The target is a transposase IS204/IS1001/IS1096/IS1165 zinc-finger domain-containing protein.

Target sequence: MPAISYRGRAHPYLENKIPTLDDADGLGQFVRAGCGRCKTIRFHRPAEIRELIGQNIHILHLQGRFRCDQCGAKEYMTVEFKTLLAREIPGLVVRELVEVQWVKKPLWRDRRL

Starting nanobody, numbered sequentially along the chain: EVQLVESGGGLVRAGGSLRLSCAASLRTSDYIIYLMGWFRQDPGKEREFVAAIDWNGDSTSYPDSVKGRFTISKDNARNAVYLQMNNLKPEDTAVYYCAVLLRRRDSNDVILYWGQGTQVTVSS

Folding the sequences together gives this model.
Amino acid sequence: MPAISYRGRAHPYLENKIPTLDDADGLGQFVRAGCGRCKTIRFHRPAEIRELIGQNIHILHLQGRFRCDQCGAKEYMTVEFKTLLAREIPGLVVRELVEVQWVKKPLWRDRRL
Amino acid sequence: EVQLVESGGGLVRAGGSLRLSCAASLRTSDYIIYLMGWFRQDPGKEREFVAAIDWNGDSTSYPDSVKGRFTISKDNARNAVYLQMNNLKPEDTAVYYCAVLLRRRDSNDVILYWGQGTQVTVSS
Repeated sequence: MPAISYRGRAHPYLENKIPTLDDADGLGQFVRAGCGRCKTIRFHRPAEIRELIGQNIHILHLQGRFRCDQCGAKEYMTVEFKTLLAREIPGLVVRELVEVQWVKKPLWRDRRL
Repeated sequence: EVQLVESGGGLVRAGGSLRLSCAASLRTSDYIIYLMGWFRQDPGKEREFVAAIDWNGDSTSYPDSVKGRFTISKDNARNAVYLQMNNLKPEDTAVYYCAVLLRRRDSNDVILYWGQGTQVTVSS
């Protein structure tokens, strides 16, 4: 919850300025995840990341969800919501979400009869 | 394309104060600063939001955990943001990261950069 900054409420303008996955999807943008150390770049569709995470999150929290597949680190990751030009899309390699697998993880409770 | 230089961390006793600083150097005019802020992280946990400030307005944001104790401020001319931390508690111990959210001048493209972090340790 944002801190109260004026008249007992968080300032709505600041909360609305931070782009979310749904905002990026609505604009037709891609998520570009780059590793500053390894110089690797991966493109994702925002809607697929949204589906995988299960909630709409702001770009400020998205970096913690990416790890470089070369060095394994999170701390060099950069995240961009990027609009690509029409000429940039043919041949673009996009990391596609094929499926989300669900594993059963039982939760047990003792009940006295 | 962007460098963030953080300073001001250190060791302080509970109840004390520290002021963190972060300056952003933009190597291109294609992007402008949209928002700057501070996050913190304990080992093994996700980064926690601490403070943010609108770069072209006066709006600030804080979580309840630091409200009233921490104040974010900016100096637009120096591309710098500051975090004044008062009445520090041991639970404020963390690595503090400066963050900058850039926006491309002619689009809705945004990119997030992080600083290298500065350690803040609050002893009992």

Every structure and every verdict on binding here comes from computation, not experiment.

V110F, in the binder's CDR3, is predicted to be advantageous. Val110 lies against the target's Pro19, Ile59 and Phe81, with a backbone hydrogen bond to Phe81. Phe110 keeps that bond but packs only against Pro19, while binder Ser61 gains a hydrogen bond to target Glu15. The contacts do not clearly explain the gain, though an aromatic face may suit the proline ring. This variant becomes the template.

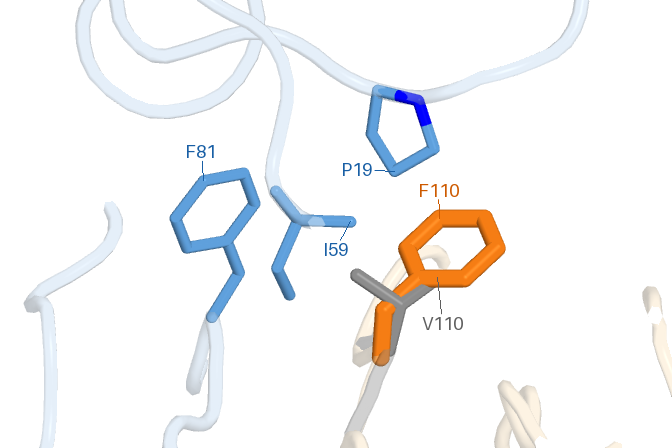
V110F beside target Pro19, Ile59 and Phe81, with the old side chain gray, the new one orange and target residues blue. Dashes in these pictures mark polar contacts in a single prediction; the text goes by what most predictions agree on, which may be fewer bonds.

L101P, also in CDR3, is predicted to be severely damaging. Leu101 rests on target Ile59, whereas proline meets Ile18 instead, and the binder shifts its pose. Proline shortens the hydrophobic reach and constrains the backbone, either of which could unsettle the loop. Leu101 stays.

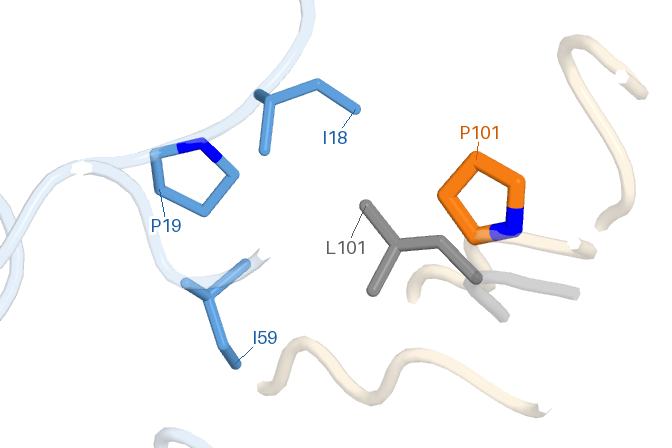
L101P with target Ile18, Pro19 and Ile59.

F110R underperforms the template by a wide margin in silico. Arginine still touches target Pro19 and hydrogen-bonds to the Lys17 backbone, but the backbone bond to Phe81 disappears and the pose moves. A long, charged side chain seems poorly suited to this nonpolar patch.

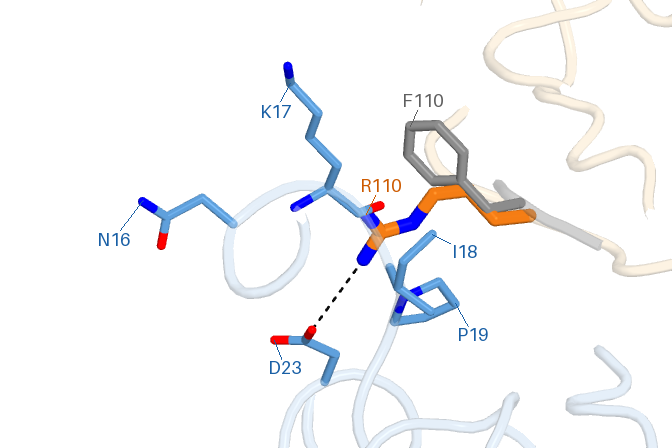
F110R with target Asn16, Lys17, Ile18, Pro19 and Asp23, the old binder laid onto the new pose.

With F110D, predicted binding is much weaker. Aspartate preserves both the contact with target Pro19 and the backbone bond to Phe81, although binder Leu35 loses target Leu14. Similar contacts can hide different chemistry: taking a carboxylate out of water to sit among nonpolar groups is probably costly.

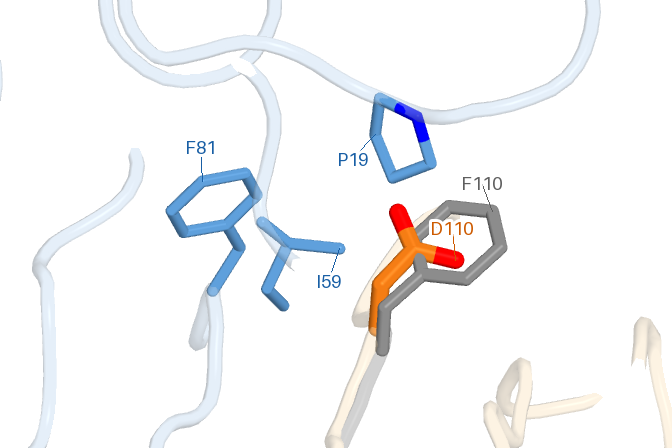
F110D with target Pro19, Ile59 and Phe81.

The CDR3 edit L112Q outperforms the template in silico. Leucine packs against target Leu60. Glutamine instead hydrogen-bonds to the backbone of Ile59 and leans on Val79, retaining the main-chain bond to Val79. Elsewhere, binder Glu46 forms a salt bridge with target Arg65, and binder Arg47 settles against Gln63. The site appears to accept a polar group, and Gln112 joins Phe110 in the template.

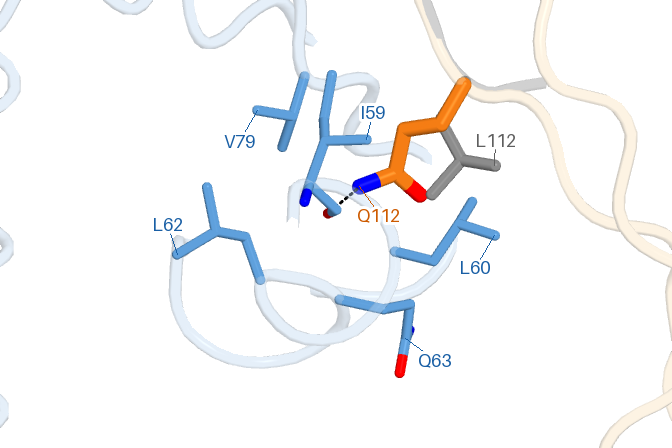
L112Q with target Ile59, Leu60, Leu62, Gln63 and Val79.

F110H is predicted to be highly damaging. No reliable pose emerges to compare with phenylalanine's contact on target Pro19. Histidine is aromatic but smaller and more polar, which suggests that a ring alone is insufficient.

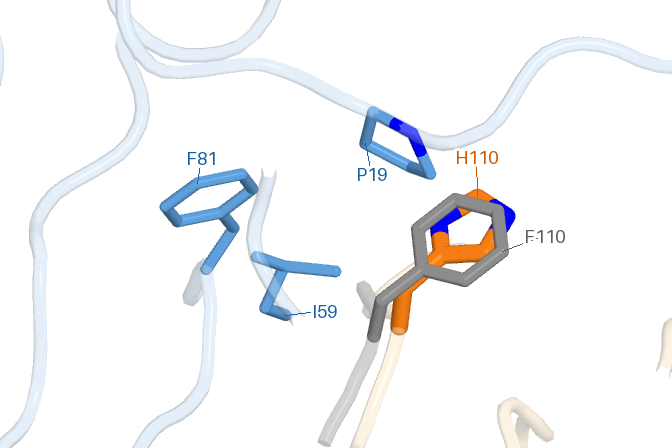
F110H with target Pro19, Ile59 and Phe81.

Q112A is predicted to be tolerated, with essentially no change. Alanine gives up the hydrogen bond to target Ile59 and the packing on Val79, keeping the backbone bond to Val79. Glutamine's side-chain bond therefore looks dispensable, and its earlier advantage may owe more to the removal of leucine. The template keeps Gln112.

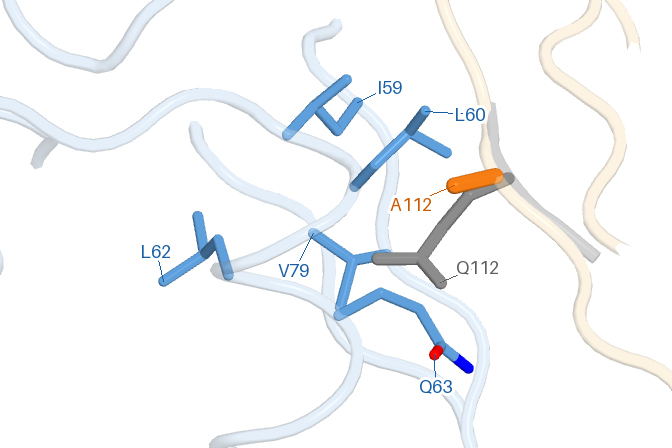
Q112A with target Ile59, Leu60, Leu62, Gln63 and Val79.

I111P, in CDR3, falls far behind the template in silico. Ile111 packs against target Glu80, between the binder residues that pair with the target's strand. The proline variant has no dependable pose, plausibly because proline lacks a backbone NH and distorts this extended segment.

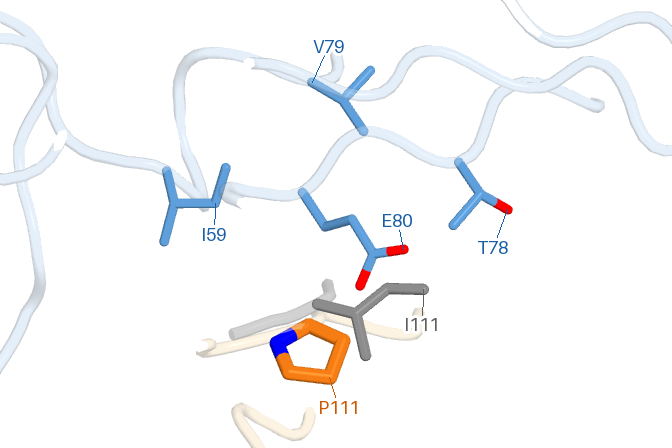
I111P with target Ile59, Thr78, Val79 and Glu80.

The F110Q variant is predicted to bind far more weakly. The ring that covers target Pro19 is gone, and the binder cannot be placed with confidence. Since glutamine is neutral, polarity even without charge seems unwelcome here.

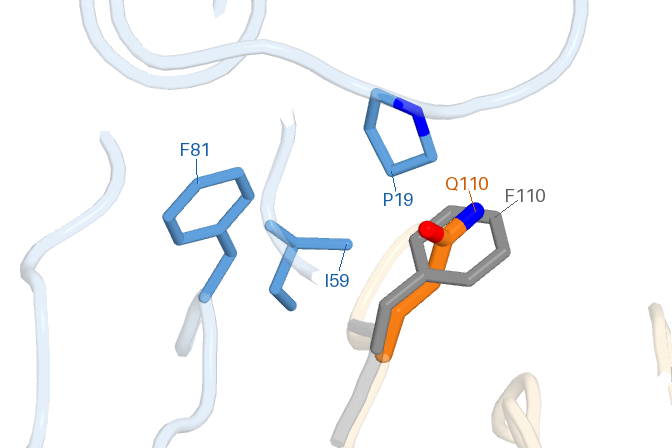
F110Q with target Pro19, Ile59 and Phe81.

S61N, in CDR2, makes no appreciable difference in silico. Serine sits against target Pro12 and Leu14, while asparagine only grazes His11, Pro12 and Tyr13. Serine's packing apparently contributes little, and the template is unchanged.

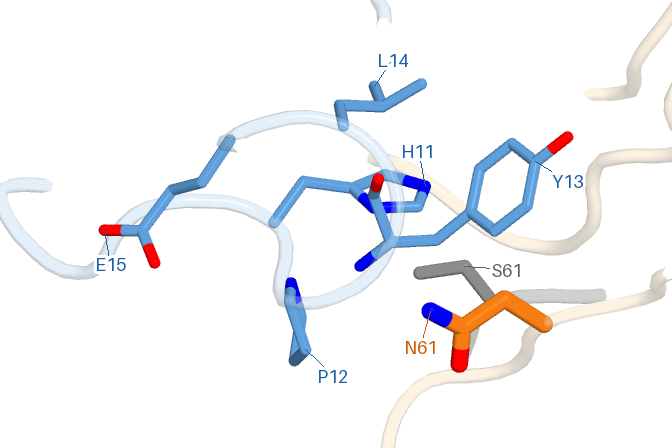
S61N with target His11, Pro12, Tyr13, Leu14 and Glu15.

I111R is predicted to be damaging. Arginine keeps the packing against target Glu80 and adds a salt bridge to it, while binder Arg47 loses its packing on Gln63. The charge pair may not compensate for losing isoleucine, whose β-branched shape favors an extended backbone.

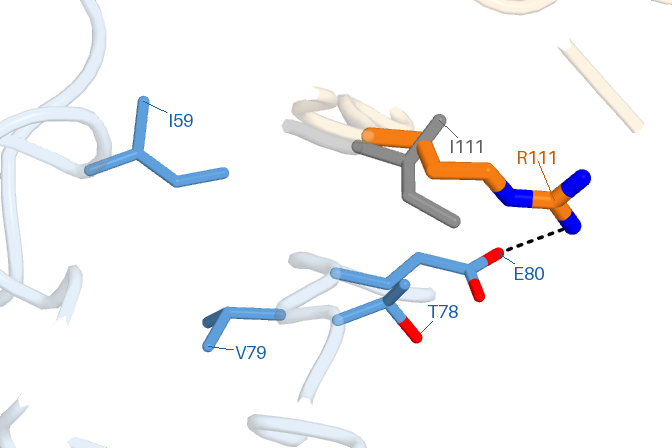
I111R with target Ile59, Thr78, Val79 and Glu80.

A52L, in CDR2, is predicted to bind more tightly. Alanine scarcely reaches target Leu14, but leucine packs against both Leu14 and Glu15 on a target helix. The larger hydrophobic side chain probably fills space that alanine leaves empty. Leu52 is carried forward with Phe110 and Gln112.

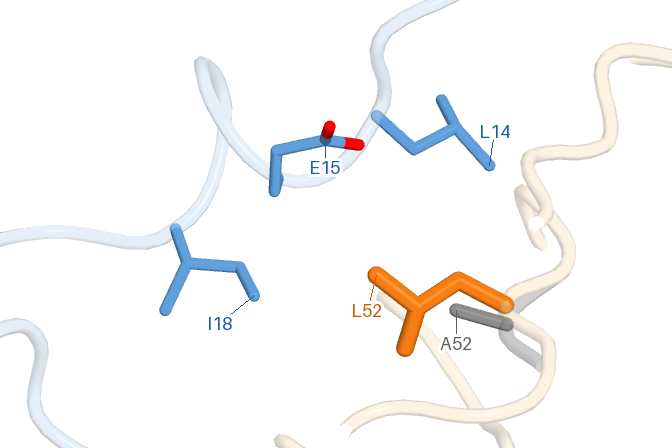
A52L with target Leu14, Glu15 and Ile18.

F110I underperforms this new template in silico. Isoleucine holds on to target Pro19 and the backbone bond to Phe81, and adds contact with Ile59, much like the original valine. Touching more residues is no guarantee of improvement, and a broad, flat ring may simply fit better than a branched chain.

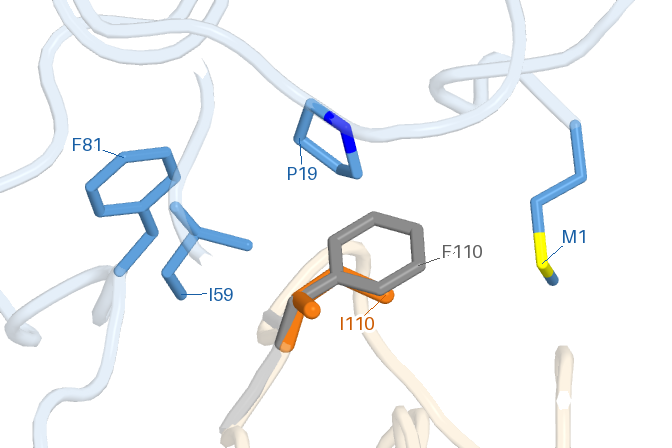
F110I with target Met1, Pro19, Ile59 and Phe81.

The CDR2 edit N56D is predicted to be neutral. Neither asparagine nor aspartate makes lasting contact with the target, so the added charge presumably faces solvent. The template retains Asn56.

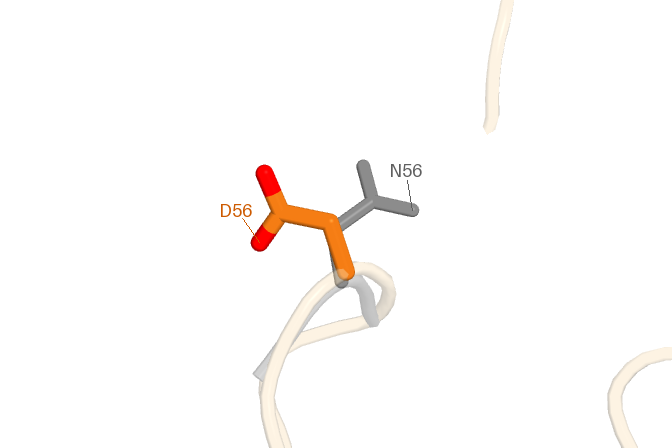
N56D, with no target residue close enough to be drawn.

For I111F, the prediction is weaker binding. Phenylalanine extends the packing from target Glu80 to Thr78, but binder Gln112 loses a backbone hydrogen bond to Thr78. The bulkier ring may disturb the alignment of the two strands.

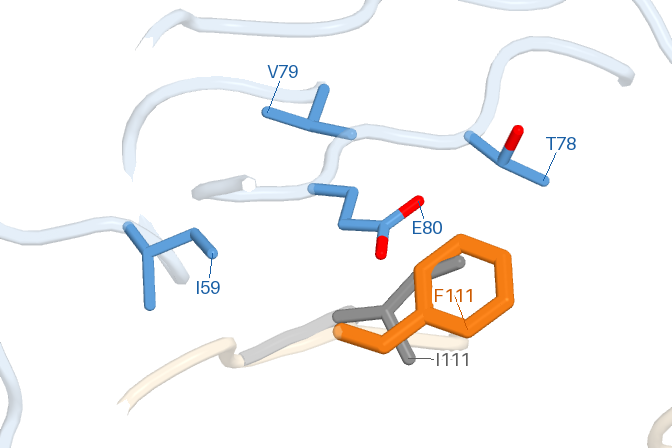
I111F with target Ile59, Thr78, Val79 and Glu80.

I111E is predicted to be very damaging. No credible pose is found, so any explanation is tentative. Glutamate would replace isoleucine's packing with a negative charge beside target Glu80, which binder Asp109 already approaches, making repulsion a likely cause.

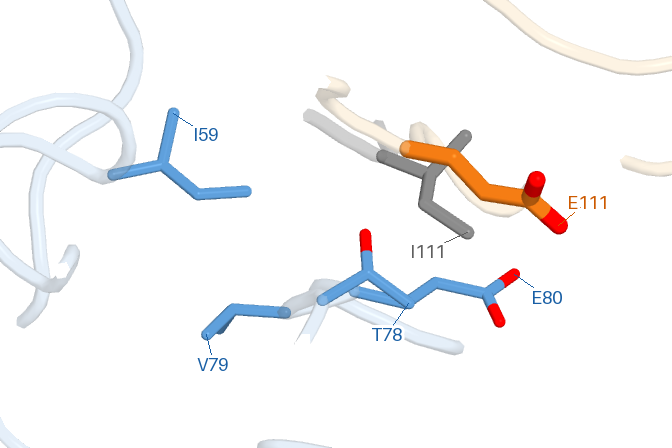
I111E with target Ile59, Thr78, Val79 and Glu80, the variant laid onto the earlier design's pose.

F110R, now on the template carrying Leu52 and Gln112, again underperforms badly in silico. This time the pose is too uncertain to show what replaces the ring's contact with target Pro19. Improvements elsewhere do not appear to make room for charge here.

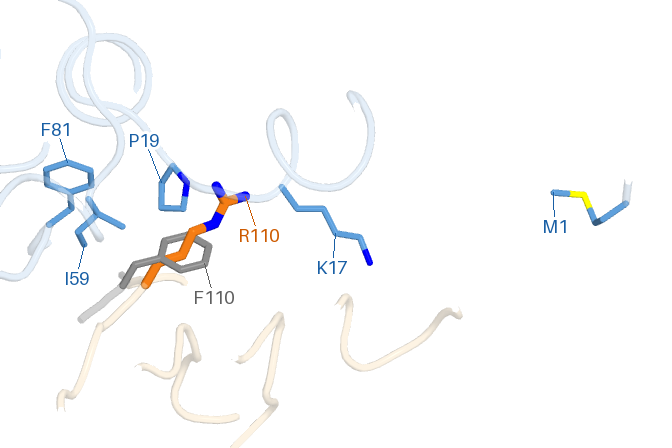
F110R with target Met1, Lys17, Pro19, Ile59 and Phe81.

The best design overall is A52L+V110F+L112Q, which is predicted to bind far more tightly than the starting nanobody and has a confidently modelled interface.

Final sequence: EVQLVESGGGLVRAGGSLRLSCAASLRTSDYIIYLMGWFRQDPGKEREFVALIDWNGDSTSYPDSVKGRFTISKDNARNAVYLQMNNLKPEDTAVYYCAVLLRRRDSNDFIQYWGQGTQVTVSS

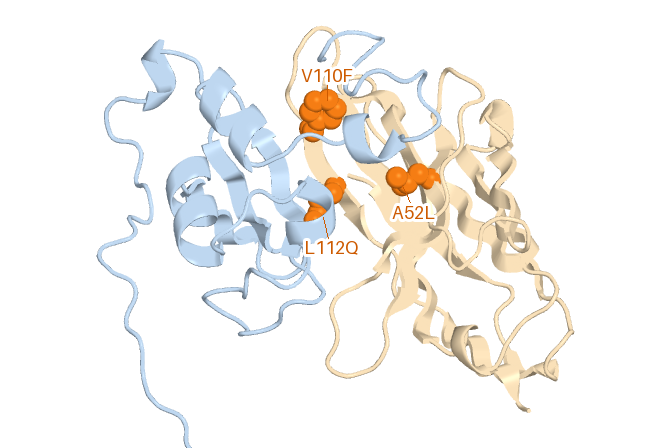
The final complex, with the target pale blue, the binder pale orange and side chains that differ from the start as orange spheres.

The predictions favor a binder whose CDR3 runs alongside the target's strand, with positions 110 and 112 making backbone hydrogen bonds to Phe81 and Val79. Position 110 does best with phenylalanine against target Pro19; branched aliphatic residues are weaker in the models, and polar or charged ones much weaker. Position 111 prefers isoleucine over arginine or phenylalanine, and especially over proline or glutamate. Position 112 favors glutamine over leucine, with alanine serving about as well as glutamine.

Around this core, the predictions favor leucine at binder position 52 against target Leu14 and Glu15, and leucine over proline at 101 near Ile18 and Ile59. Binder positions 56 and 61 accept the modest polar swaps tried. The final model also has salt bridges from binder Asp54 to target Lys17 and from binder Glu46 to target Arg65, though no edit tests them directly. The main things to avoid are polar side chains against Pro19, further negative charge beside Glu80, and proline at binder positions 101 and 111.